Side-chain changes in a minibinder against Rpo4

The target is DNA-directed RNA polymerase subunit Rpo4.

Target sequence: MIGKKIVSQENLSLFELKQVLSERNKEGELSYEQQAAFDYSKKFAKVSPSKGEKLLKDLKAIEGLDDDFITKAIDILPTDLDTAKLIAYRTNPNLDDEKLKKVVELTSKHAK

Starting binder sequence: SPPSLASLGTPDDREDFRIASSLIEAFINNVRLNGAAAIDEEVYEASLRMLRRFFGERAARELEEFVREIRRQ

All structures and effects on binding described here are computed predictions, and none has been measured in a laboratory.

Round 1. The starting binder, our first working design, receives p.Arg32Leu in helix 1, and predicted binding is essentially unchanged. Binder Arg32 rests against target Arg90, putting positive charges side by side. Leucine keeps the packing without the repulsion, but contacts with target Ile6, Tyr40 and Met1 are lost elsewhere, perhaps cancelling any benefit. The mutation is not kept.

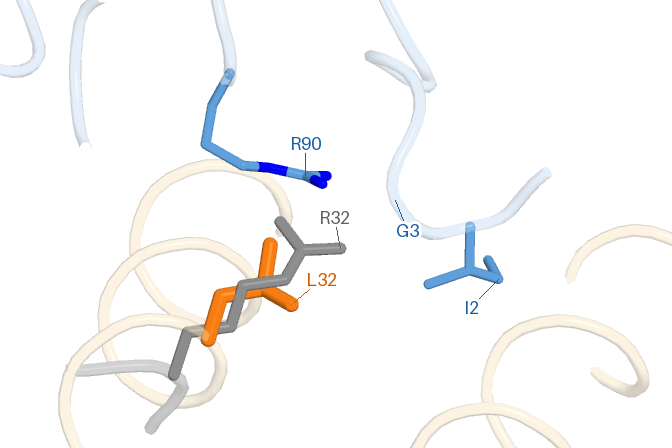
Binder p.Arg32Leu, with the old side chain in gray, the new one in orange, and target Ile2, Gly3 and Arg90 in blue. Each close-up shows one of several predicted models, with close polar atoms joined by dashes; the text follows the consensus of the predictions, so the two can differ.

Round 2. With p.Ile19Leu in helix 1, predicted binding is reduced. Binder Ile19 packs against target Leu17, whereas the leucine cannot be placed reliably, so its contacts are unknown. These side chains are the same size but branch at different carbons, which suggests that shape matters here as well as hydrophobicity. Isoleucine stays.

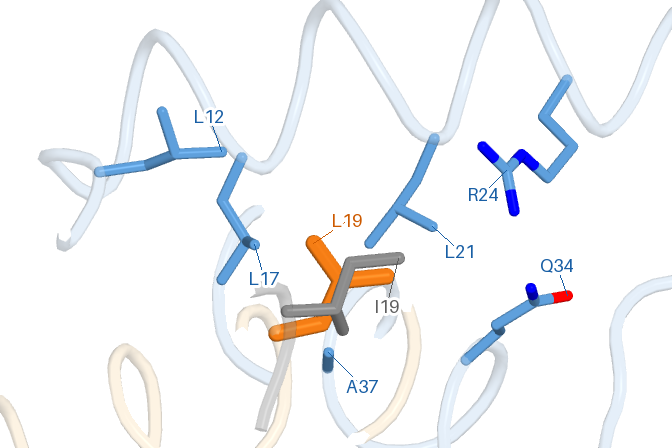
Binder p.Ile19Leu among target Leu12, Leu17, Leu21, Arg24, Gln34 and Ala37.

Round 3. The mutation p.Ser22Leu, a turn further along helix 1, greatly reduces predicted binding. Binder Ser22 lies against target Leu12 and hydrogen bonds to its backbone. The modelled position of leucine is uncertain, but its side chain cannot make that bond. Losing the hydroxyl is a plausible cause, possibly compounded by extra bulk, and serine is retained.

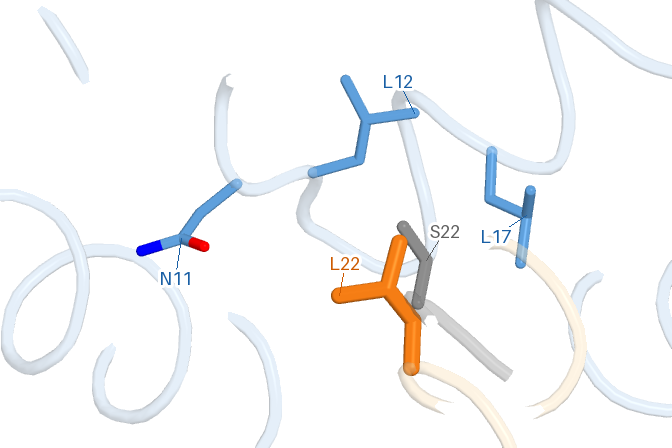
Binder p.Ser22Leu with target Asn11, Leu12 and Leu17.

Round 4. In helix 3, p.Ala59Thr leaves predicted binding about the same. Binder Ala59 sits against target Met1, while the larger threonine only grazes target Ile2 and Ile6. A salt bridge to target Arg24 and a hydrogen bond to target Tyr40 also disappear, and the contacts do not explain why this costs so little. The working design keeps alanine.

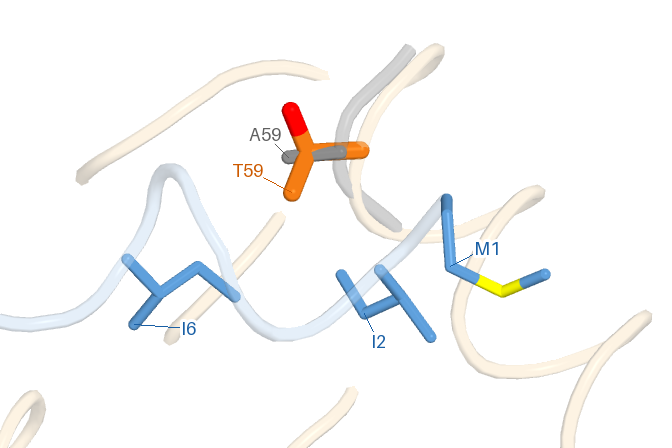
Binder p.Ala59Thr near target Met1, Ile2 and Ile6.

Round 5. Back in helix 1, p.Arg32Asn makes no appreciable difference to predicted binding. The short, neutral asparagine removes the like-charge pairing with target Arg90 but finds no lasting partner. Elsewhere, binder Glu25 gains a hydrogen bond to target Asn11, while some packing against target Ile2 and Ile6 is lost. These changes may balance out, and the mutation is set aside.

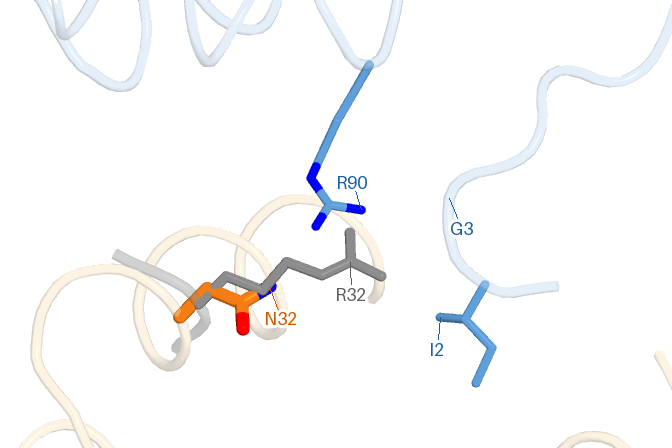
Binder p.Arg32Asn with target Ile2, Gly3 and Arg90.

Round 6. Helix 2 receives p.Glu45Asp, and predicted binding is improved. Binder Glu45 only brushes target Tyr32, but aspartate hydrogen bonds to it, and binder Arg49 gains packing against target Glu33. Aspartate carries the same charge on a chain shorter by one methylene, so the gain probably comes from better placement of the carboxylate. This mutation enters the working design.

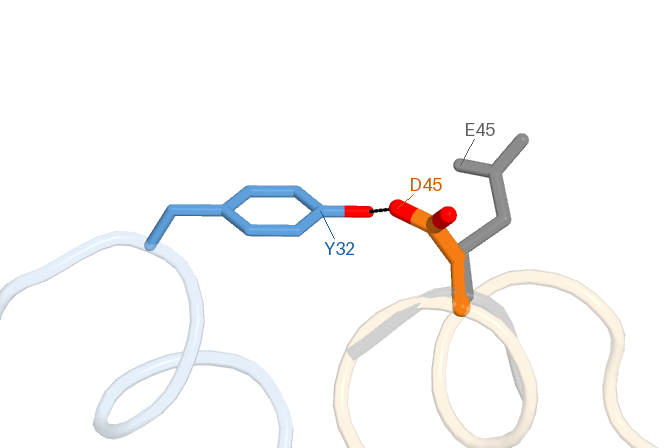
Binder p.Glu45Asp beside target Tyr32.

Round 7. After p.Leu5Ala, in the binder's N-terminal loop, predicted binding is effectively unchanged. Leucine leans on target Glu10, whereas alanine makes no persistent contact, and binder Glu25 also stops packing against target Val7. A hydrophobic side chain resting on a charged residue may have contributed little to begin with. The working design remains that of round 6.

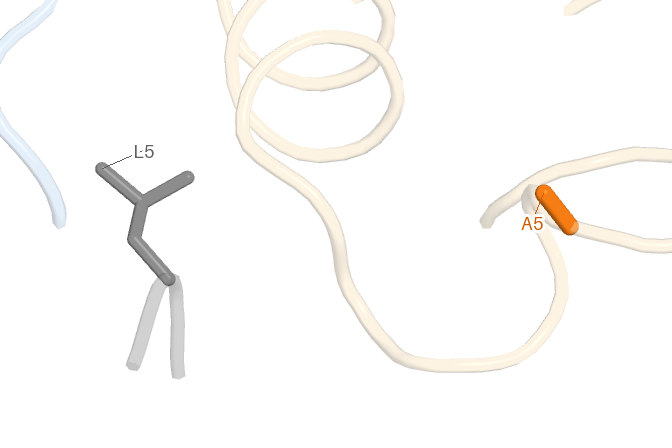
Binder p.Leu5Ala, with the old binder laid onto the new pose and no target residue close enough to draw.

Round 8. Introducing p.Asn29Asp into helix 1 improves predicted binding. Binder Asn29 already lies against target Lys72. Aspartate, nearly identical in shape, preserves that fit and adds a salt bridge to the lysine, the likely source of the gain. It may also help that binder Glu25 no longer sits close to the similarly charged target Asp68. Asp29 is carried forward with Asp45.

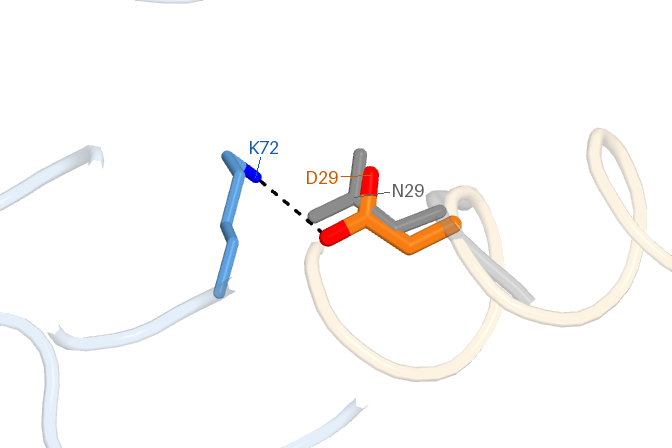
Binder p.Asn29Asp beside target Lys72.

Round 9. The helix 1 mutation p.Arg18His reduces predicted binding. In the working design, binder Arg18 packs against target Glu10 and Leu12, but histidine retains only Glu10. The salt bridge from binder Asp16 to target Arg24 is lost too, along with some packing on target Leu17 and Glu33. The shorter ring seems unable to cover the same surface, so arginine stays.

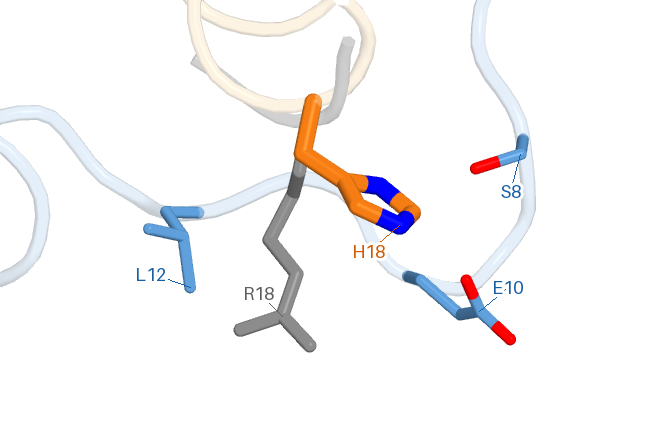
Binder p.Arg18His with target Ser8, Glu10 and Leu12.

Round 10. With p.Ser22Ala in helix 1, predicted binding is sharply reduced. Alanine still touches target Leu17 but loses the packing and backbone hydrogen bond with target Leu12. Neighbouring binder Ser21 loses its bond to target Asn11, and new contacts between binder Ala26 and target Tyr40 do not compensate. Since small alanine and bulky leucine both fare badly, the missing hydroxyl is a likelier explanation than size. Serine is kept.

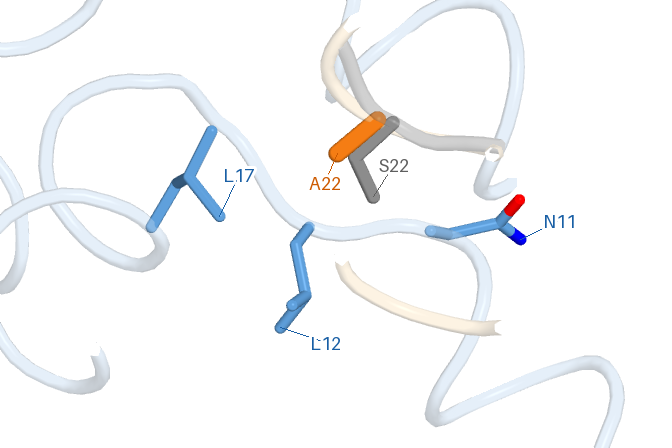
Binder p.Ser22Ala with target Asn11, Leu12 and Leu17.

Round 11. The N-terminal loop takes p.Leu5Ser, and predicted binding holds level. Binder Leu5 has no stable target contact in the current working design, and serine makes none either. Together with the alanine result, this suggests that the interface depends little on this side chain. The mutation is not adopted.

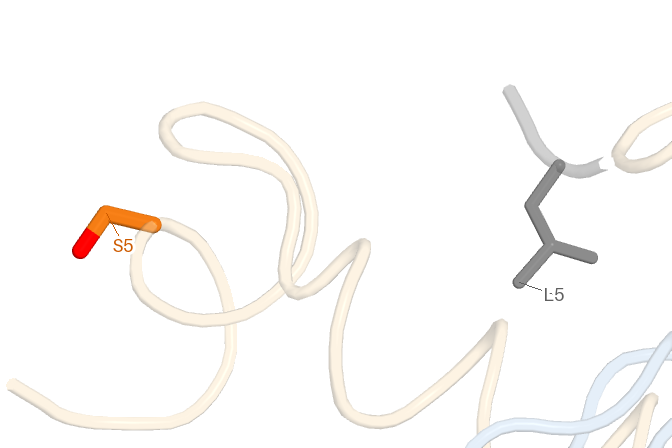
Binder p.Leu5Ser, with the old binder overlaid on the new pose and no target residue near enough to show.

Round 12. Placing p.Leu33Lys in helix 1 reduces predicted binding by a large margin. Binder Leu33 makes hydrophobic contact with target Ile76. Lysine gives this up and brings a positive charge near target Lys46, probably a double penalty. Binder Asp29 also loses its packing on target Lys72, and binder Asn30 its hydrogen bond to target Tyr40, although the backbone of binder Ala26 gains one. Leucine remains.

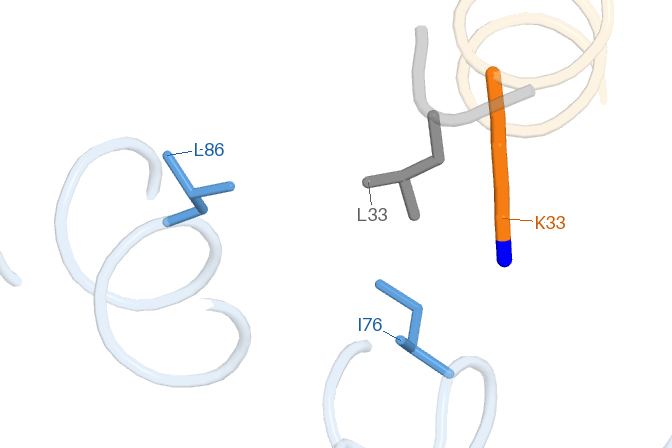
Binder p.Leu33Lys with target Ile76 and Leu86.

Round 13. Following p.Asp16Met in helix 1, predicted binding is reduced. Binder Asp16 forms a salt bridge with target Arg24 and a hydrogen bond with target Gln34, while methionine merely rests against Gln34. Some packing on target Leu21, Leu17 and Glu33 goes as well. Nonpolar contact appears to be a poor substitute for a carboxylate at this polar site, and aspartate is retained.

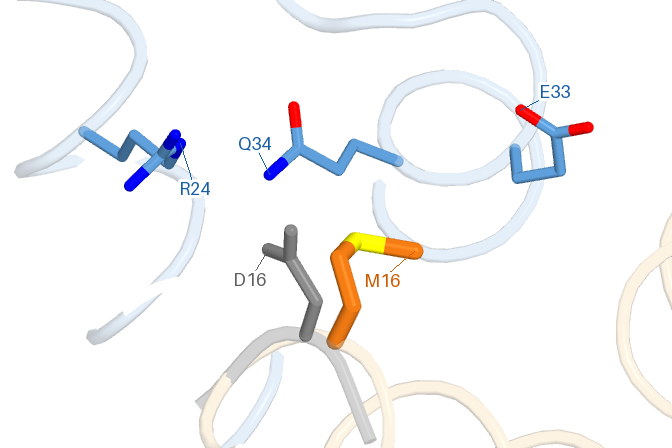
Binder p.Asp16Met with target Arg24, Glu33 and Gln34.

Round 14. The mutation p.Ser4Val, in the N-terminal loop, leaves predicted binding much as it was. Neither serine nor valine engages the target consistently, so the added hydrophobic surface presumably has nothing to bury itself against. The working design is not altered.

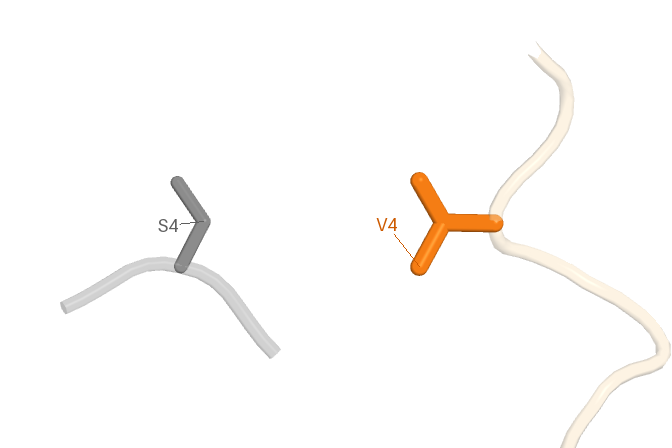
Binder p.Ser4Val, with the old binder superimposed on the new pose and no target residue within drawing range.

Round 15. With p.Arg32Gln in helix 1, predicted binding is practically unchanged. Glutamine removes the positive charge beside target Arg90, and binder Asp29 gains a salt bridge to that arginine. However, glutamine itself only skims Arg90, so lost packing may offset the better electrostatics. Leucine, asparagine and glutamine have each removed the repulsion without a net predicted gain, and Arg32 stays.

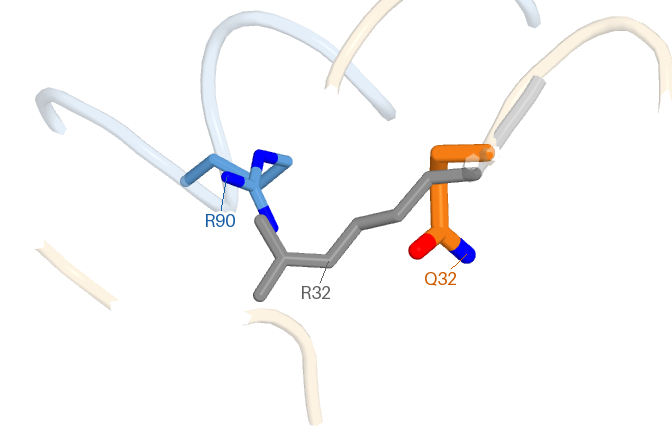
Binder p.Arg32Gln beside target Arg90.

Round 16. In helix 2, the charge reversal p.Glu42Arg improves predicted binding. Binder Glu42 holds a negative charge close to target Asp39. Arginine turns that pairing into a salt bridge and lays its long side chain against target Tyr32, Ala36 and Asp39. Binder Asp45 also gains packing on target Tyr32, and the backbone of binder Ala26 bonds to target Tyr40. Charge and fit probably both contribute, and Arg42 joins the working design.

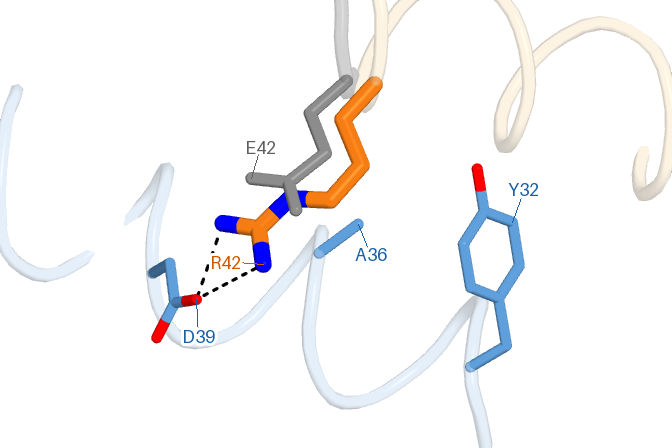
Binder p.Glu42Arg with target Tyr32, Ala36 and Asp39.

Round 17. Near the start of helix 1 comes p.Asp12Arg, and predicted binding is improved. Binder Asp12 scarcely reaches target Arg24. Arginine packs against it and forms a salt bridge with target Glu27, while binder Glu25 gains packing on target Val7. These additions seem to outweigh the repulsion between the arginines, so the nearest charge alone can be a misleading guide. The mutation is kept.

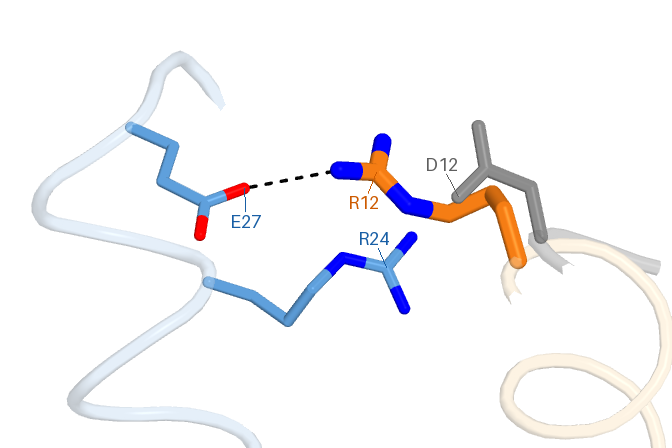
Binder p.Asp12Arg with target Arg24 and Glu27.

The best design overall combines p.Asp12Arg, p.Asn29Asp, p.Glu42Arg and p.Glu45Asp. Its predicted binding is greatly improved over the start, and its interface is modelled with confidence.

Final binder sequence: SPPSLASLGTPRDREDFRIASSLIEAFIDNVRLNGAAAIDERVYDASLRMLRRFFGERAARELEEFVREIRRQ

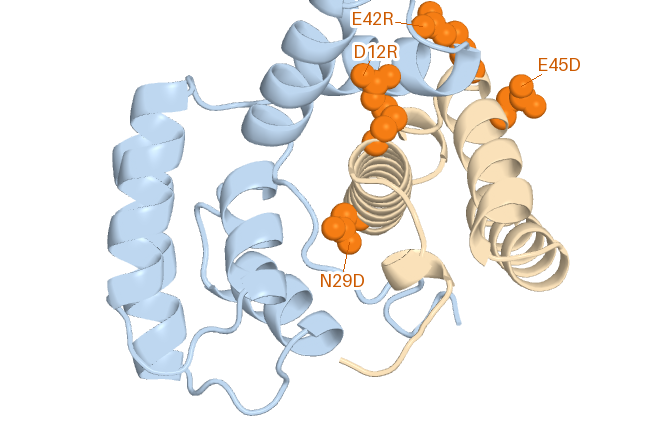
The whole final complex, with the target in pale blue, the binder in pale orange and side chains that differ from the start as orange spheres.

The predictions favor an interface built on binder helix 1. Its most sensitive tested positions are Ser22, whose small polar side chain bonds to the backbone of target Leu12, and Leu33, which offers hydrophobic surface to target Ile76 and Leu86. They also favor a beta-branched isoleucine at binder position 19 against target Leu17, Val20 and Leu21, a long arginine at 18 reaching target Leu12, and aspartate at 16 for target Arg24 and Gln34.

Around this core, predicted binding benefits from charged side chains of suitable reach: binder Asp29 for target Lys72, binder Arg42 for target Asp39, binder Arg12 for target Glu27, and the short binder Asp45 for a hydrogen bond to target Tyr32. Binder positions 4, 5, 32 and 59 are largely indifferent to the substitutions tried.

The predictions argue most strongly against removing the hydroxyl at binder position 22 or putting lysine at 33. They also disfavor leucine at 19, histidine at 18, and trading the carboxylate at 16 for nonpolar methionine.